The target is a restriction endonuclease from Clostridium.

Target sequence: MNWRRFEIFSAKLFALTGDYTYEITPKTNDKGKDVILKRRGETVYLECKHHKNKIGREVAQKLCGSMIADNVSSGIIVTLNGANNNCLEYCSKLEKSRIAKISIEVVNLEDLILKCLNLNAYTVYKIAGIPNKYINIS

Starting binder: NLEEEIEDNKEMIDYHKFLLYLFEKMFKKLKKKKKSGKMSAKDAKRMKLVEERMGKINAMIEELMKEQEKLKKKKKKQ

Modelled complex:
């Protein structure tokens, strides 16, 4: 499986549904984020996890570290196999903190598919990265 | 340029295979819920939509694979 396609697909999906522009970070640099989403004065860091195991707190902590270092207040973790309770508790504490001002959303496979199902099939087809020359836009 | 068309078509196949993987993974989760009797009415509706999308994606992959073979045969004649 080409996991770079997972990053690209996620970038396009969140950019389209949230009206962001996107940037995919280089493979050789893992600074705790895979995708940078931007719109009018807002930056969101996105991390994609495809491992078989549920993600742990350390994944959210790493993303949080990158967000703090770059003064980014919004982050997303897309995980195909879910997050354990330690991870979810950590993200919840960040959300409730009046000091940290950090929000990390965990998006699982069901959430991702629901976003796809709320879009028409043609739009999801386009997000899947089909070159424009193969798309009949009328 | 045939070589570029062949490469672009392969990229389309690979993208659809990835999309199919995501929907198949979700379908398996919903099927497990159905087997265990834990499927809600909302889950049943979602399972039907997921299955429909998988069918469309599979049909598209089949068409793209036919196009790939057609393009490769054209290249051989050059």
């Amino acid at each position: 499986m080409n996991w770079r396609r997972f990053e690209i697909f996620s970038a396009k999906l969140f950019a389209l549904t949230g009206d962001y522009t996107y940037e995919i970070t280089p493979k050789t640099n893992d600074k705790g984020k895979d995708v940078i989403l931007k719109r009018r004065g807002e930056t969101v860091y996105l991390e994609c996890k495809h491992h078989k195991n549920k993600i742990g707190r350390e994944v959210a902590q790493k993303l949080c570290g990158s967000m703090i270092a770059d003064n980014v207040s919004s982050g997303i973790i897309v995980t195909l196999n879910g997050a354990n309770n330690n991870c979810l508790e950590y993200c919840s504490k960040l959300e409730k903190s009046r000091i940290a001002k950090i929000s990390i959303e965990v998006v699982n496979l069901e959430d991702l598919i629901l976003k796809c199902l709320n879009l028409n099939a043609y739009t999801v087809y386009k997000i899947a990265g089909i070159p424009n020359k193969y798309i009949n836009i009328s | 340029n045939l070589e570029e068309e062949i490469e672009d078509n392969k990229e389309m196949i690979d993208y659809h295979k990835f999309l199919l993987y995501l929907f198949e993974k979700m379908f398996k989760k919903l099927k497990k819920k159905k087997k265990s009797g834990k499927m809600s009415a909302k889950d049943a509706k979602r399972m039907k939509l997921v299955e429909e999308r998988m069918g469309k994606i599979n049909a598209m992959i089949e068409e793209l694979m036919k196009e790939q073979e057609k393009l490769k045969k054209k290249k051989k004649k050059q």

Every structure and every effect on binding described here is computed, not measured.

H16F seems to enhance predicted affinity greatly. On the binder's first helix, phenylalanine sits against the target's Y125 and I130 just as histidine did, and the neighboring binder residue Y15 now reaches I130 too. A nonpolar ring probably suits these hydrophobic partners better than a polar one. This mutant becomes the template for further substitutions.

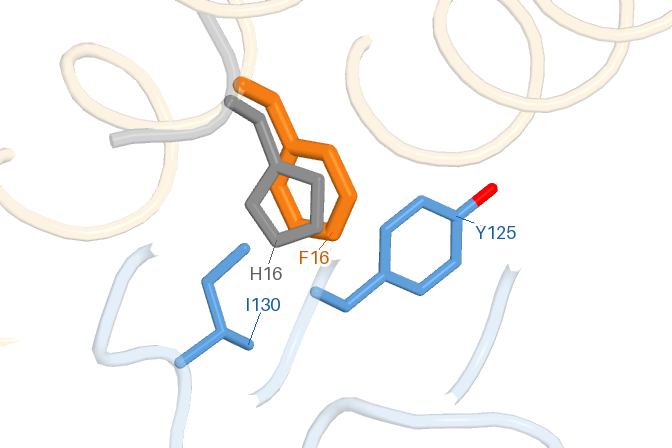
H16F beside Y125 and I130, with the old side chain in gray, the new one in orange and target residues in blue. Throughout, dashed lines are the polar contacts of just the one model drawn; the text goes by what most predictions agree on, which may be fewer bonds.

Looking at L22F/K25H, the computed binding verdict is unfavorable. Both new first-helix side chains touch the target's L109 and I113, but both let go of its L80, and the hydrogen bond from binder K25 to target N81 disappears. Losing that loop may outweigh the added packing. The template stays as it is.

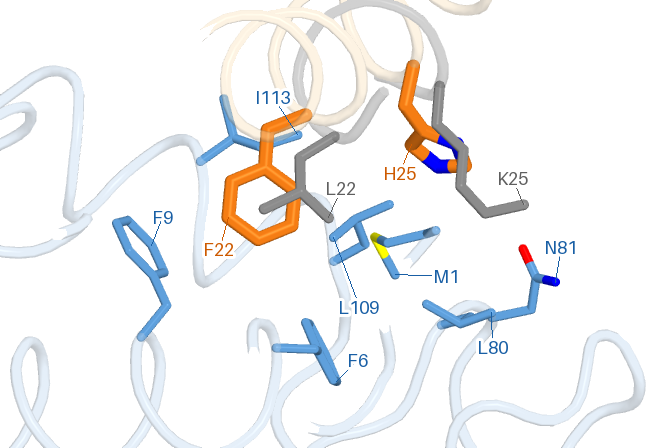
L22F/K25H among target residues including F6, F9, L80, N81, L109 and I113.

The predicted outcome of R46W for engagement of the target is a loss. This second-helix arginine forms a salt bridge with target E110, whereas tryptophan lies against E110, I113 and L114. The lost charge pair could matter, or the bulky ring may simply fit poorly. The template keeps arginine.

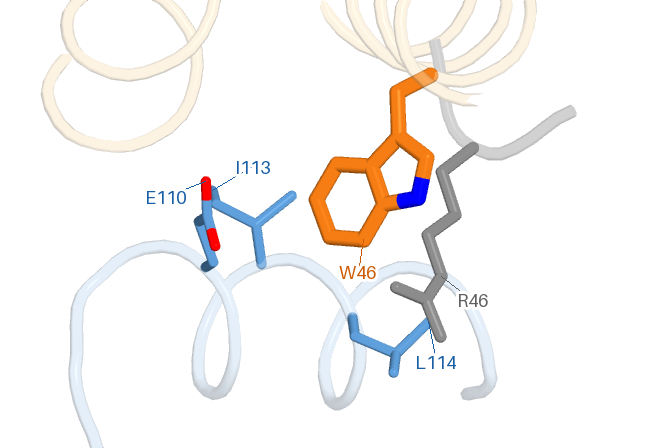
R46W next to the target's E110, I113 and L114.

Judged against the template, the K25R/R53D mutant's modelled hold on the target is looser, and it is set aside. Binder R25 trades the target's L80 and N81 for a salt bridge with E110. On the second helix, D53 hydrogen bonds to target Y125, but cannot replace arginine's bonds to the backbone of C116 and L119. The binder shifts position, plausibly because both anchors are gone.

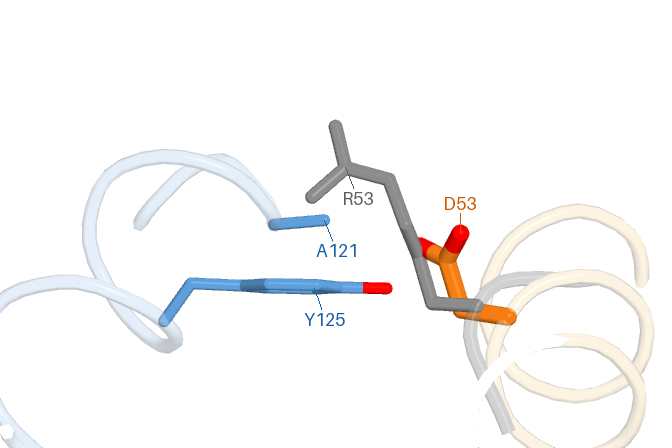
R53D near target A121 and Y125, with the old binder laid onto the new pose.

D14L/I57V seems to diminish predicted affinity sharply, so neither substitution is kept. Leucine on the first helix adds packing against target R5, while position 57 on the second only grazes target Y125 before and after. Farther away, binder L19 loses target A128, and L22 and K25 lose target L80. These losses may explain the drop, but cannot be pinned on either substitution.

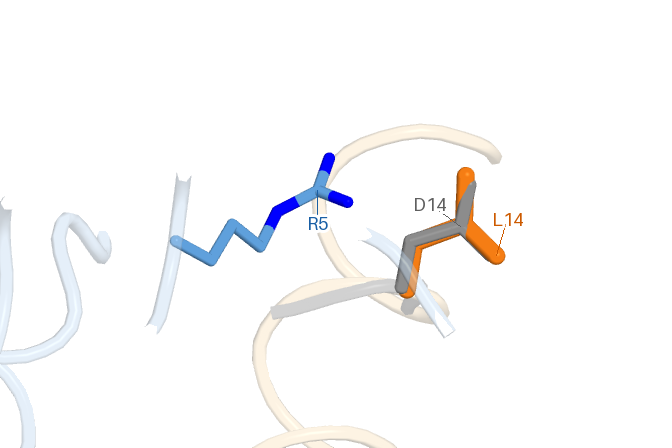
D14L alongside the target's R5.

For Y15E/K56I, the computed binding verdict is neutral, and the template stands. Glutamate gives up tyrosine's contact with target A128, keeps I130 and forms a salt bridge with R5, perhaps an even trade. Binder position 56, on the second helix, stays at the fringe of the interface.

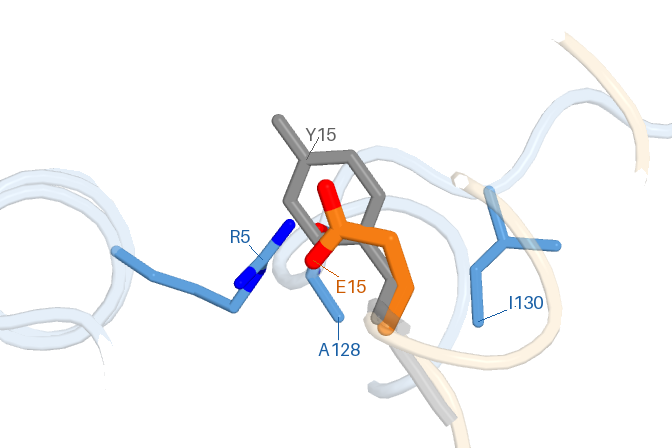
Y15E with target residues R5, A128 and I130.

The predicted outcome of V50W is a large loss of engagement. The second-helix valine only brushes the target's I113 and L117, and with tryptophan the binder cannot be placed reliably. There may be too little room for the ring, though there are no dependable contacts to confirm it. Valine stays.

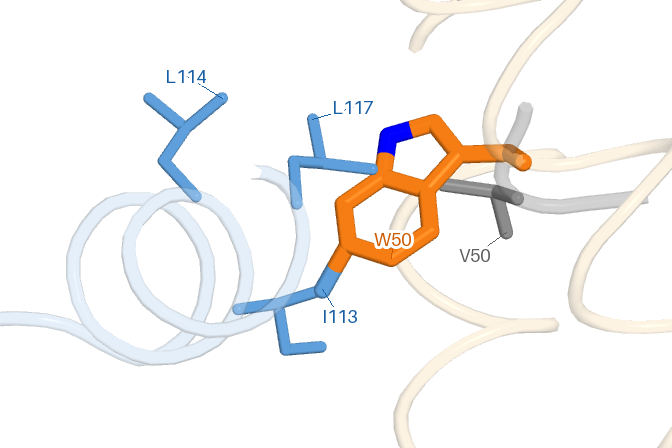
V50W near the target's I113, L114 and L117.

Compared with the template, the R46K/M60K mutant's modelled grip is firmer. K46 preserves the salt bridge to target E110. Farther along the second helix, K60 replaces a methionine that hardly met the target and donates a hydrogen bond to the backbone of target I135, while binder E63 and L64 settle against I137. This new hold on the target's tail is a likely explanation, although the substitutions are not tested separately. Both enter the template.

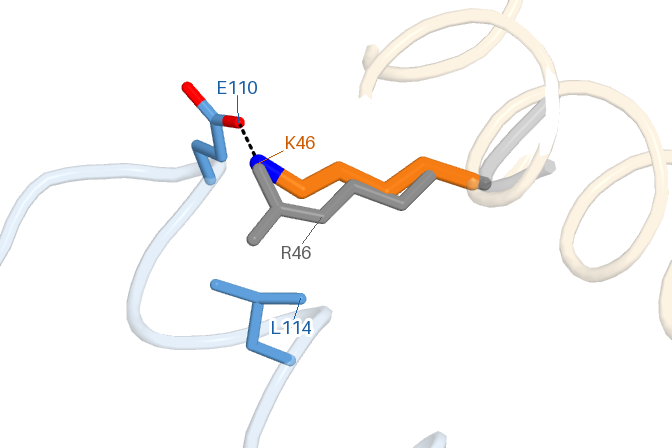
R46K beside target E110 and L114.

M12A/E63A appears to enhance predicted affinity, and becomes the new template. On the first helix, A12 gives up the target's I130 and P131 but keeps Y134; on the second, A63 still touches target I137. Binder D8 and E67 gain contacts with Y134 and I137, respectively. Smaller, helix-friendly side chains may let the target's tail nestle closer, though their separate contributions are unknown.

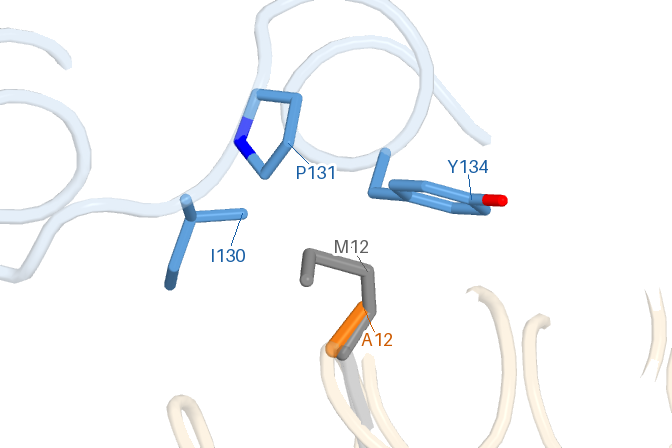
M12A with the target's I130, P131 and Y134.

Looking at D14R, the computed verdict on binding is neutral. Aspartate has only a glancing contact with target R5, and arginine puts a second positive charge nearby. Solvent exposure may soften the repulsion. The substitution is not adopted.

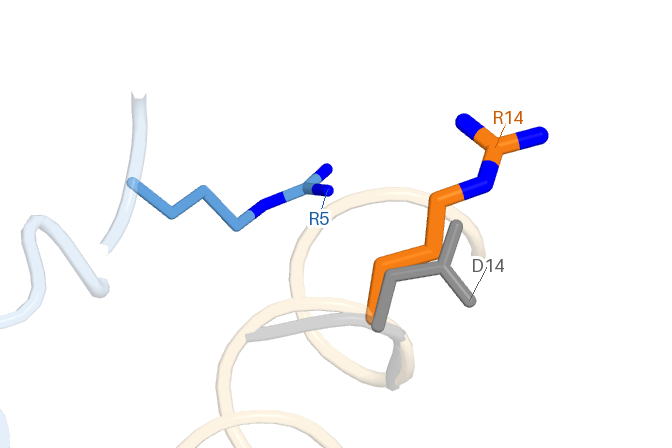
D14R next to target R5.

For F18R, the predicted result is a steep loss of engagement. The first-helix phenylalanine nestles among the target's M1, R5, F6 and F9, whereas arginine finds no lasting partner. The binder shifts, and its L19 loses target F9 and V124. A positive charge probably cannot stand in for a ring in this largely hydrophobic patch, so F18 remains.

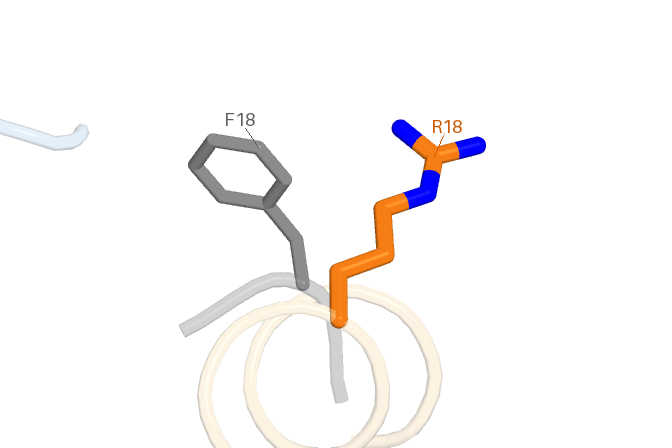
F18R, with the old binder superimposed on the new pose.

Judged against the template, the K46I/K76A mutant's modelled hold is neither firmer nor looser. Isoleucine exchanges the salt bridge with target E110 for packing on L114, and position 76, near the binder's end, makes no lasting contact either way. The bridge thus looks dispensable, which points toward bulk as tryptophan's earlier problem at 46. The template is unchanged.

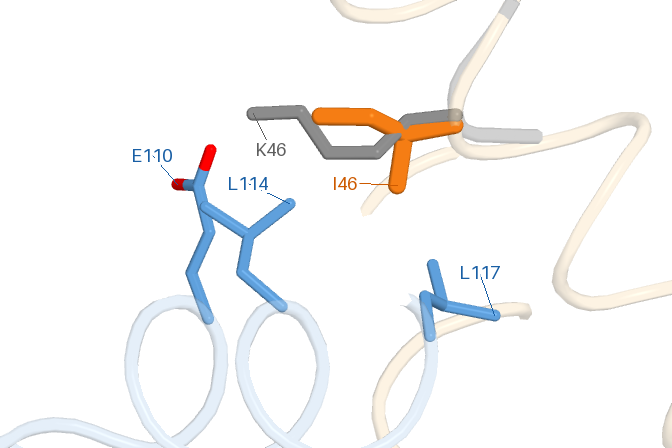
K46I among target E110, L114 and L117.

Y21W/K46I seems to leave predicted affinity intact, and is not carried forward. The first-helix ring at 21 moves from the target's M1 and W3 to N2 and L80, while I46 again meets target L114. Binder K25 loses its hydrogen bond to target N81, and binder L22 swaps L80 for L112 and I113. The gains and losses apparently cancel.

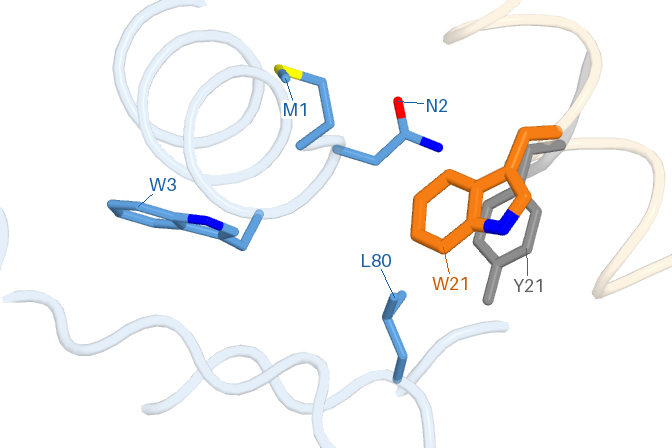
Y21W near the target's M1, N2, W3 and L80.

With M26K/K60W, the computed binding verdict is strongly unfavorable, and the mutant is dropped. In the template, first-helix M26 rests on target L109, E110 and I113, and K60 bonds to the backbone of target I135 and I137. The mutant yields no trustworthy bound arrangement. A charge in a greasy patch, a bulky ring in place of lysine's hydrogen bonds, or both could be responsible.

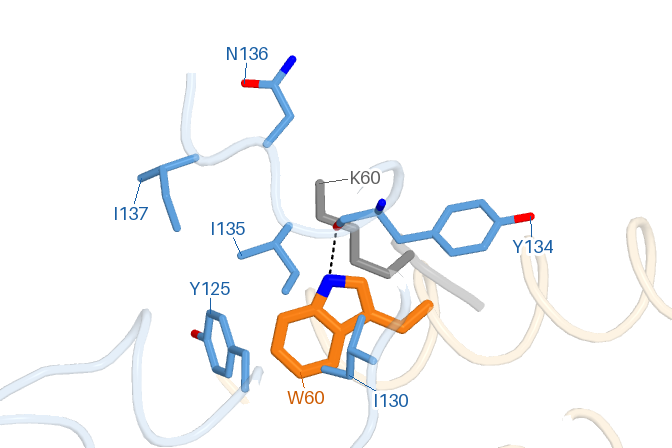
K60W with target residues including Y125, Y134, I135 and I137.

The predicted outcome of F23L/L64Y for engagement is a large loss, so the template stands. On the first helix, leucine scarcely reaches target I113, where phenylalanine packed. Binder Y64 adds a hydrogen bond to the backbone of target Y134, but positions 63, 64 and 67 all lose target I137. Either loss of packing could account for the result.

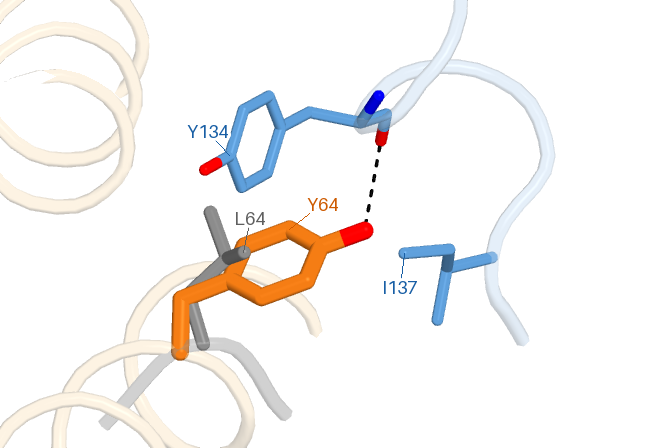
L64Y beside the target's Y134 and I137.

Set against the template, the F23M mutant's modelled hold is far looser. Methionine still touches target I113, but binder K25 loses target L80 and binder M26 loses L109. The contacts only partly explain so large an effect; perhaps the rigid ring seats this stretch of helix as a flexible chain cannot. Phenylalanine is retained.

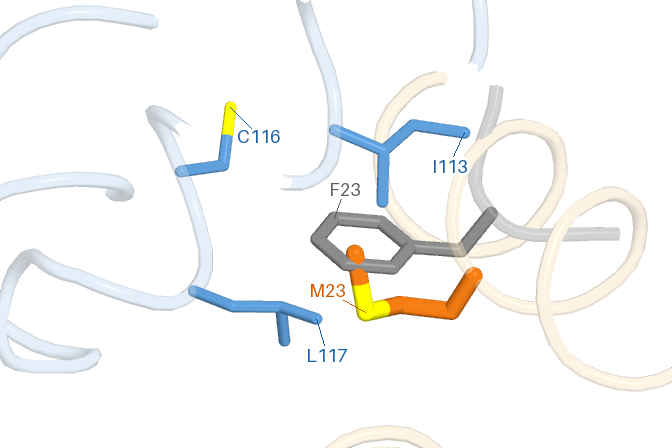
F23M near target I113, C116 and L117.

N9S appears to leave predicted affinity intact. Serine keeps this first-helix position against target Y134 and adds a backbone hydrogen bond to it. The extra bond brings no clear benefit, and the template keeps asparagine.

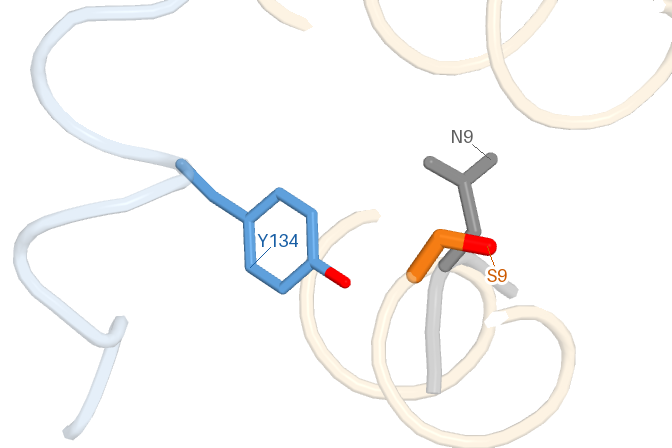
N9S alongside the target's Y134.

Looking at E67G, the computed binding verdict is neutral. Glycine removes a second-helix contact with target I137, and binder A63 loses that residue too, suggesting that these peripheral contacts contribute little. The substitution is left out.

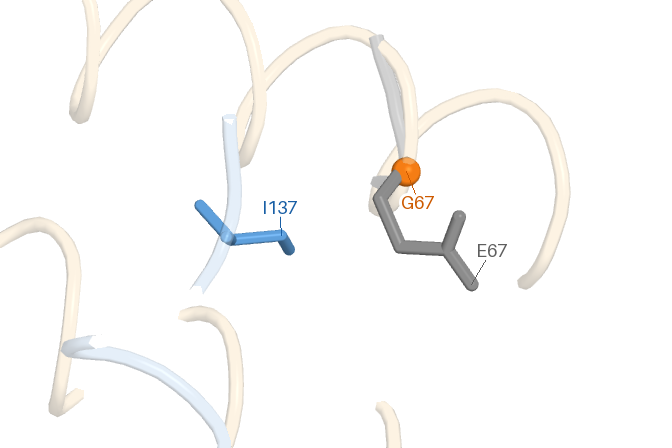
E67G next to the target's I137.

The best design overall carries M12A/H16F/R46K/M60K/E63A and is predicted to bind far better than the starting binder, with a confidently modelled interface.

Final binder: NLEEEIEDNKEAIDYFKFLLYLFEKMFKKLKKKKKSGKMSAKDAKKMKLVEERMGKINAKIEALMKEQEKLKKKKKKQ

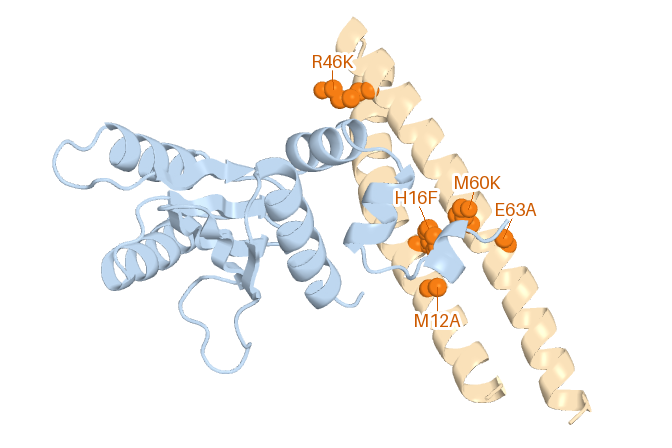
The final complex, with the target in pale blue, the binder in pale orange and side chains that differ from the start as orange spheres.

For this target, the predictions favor a hydrophobic face on the binder's first helix, built around phenylalanines: F16 against target Y125 and I130, F18 against F6 and F9, and F23 against I113. Each is backed by a single substitution. Binder L19, L22 and M26 fill out that face, and K25 reaches the target's L80 and N81, though their individual importance is less certain.

On the second helix, the favored design uses long hydrogen bond donors, R53 and K60, to reach the target's backbone. Alanines at binder positions 12 and 63 and leucine at 64 accommodate the target's tail. These preferences all come from paired substitutions. Binder positions 9, 14 and 67 tolerate the changes tried, and 46 appears to accept either a positive charge or isoleucine.

The predictions argue against arginine at binder position 18, methionine in place of the ring at 23, and tryptophan at 46 or 50. They favor preserving the aromatic core and backbone anchors over collecting extra contacts at the edges.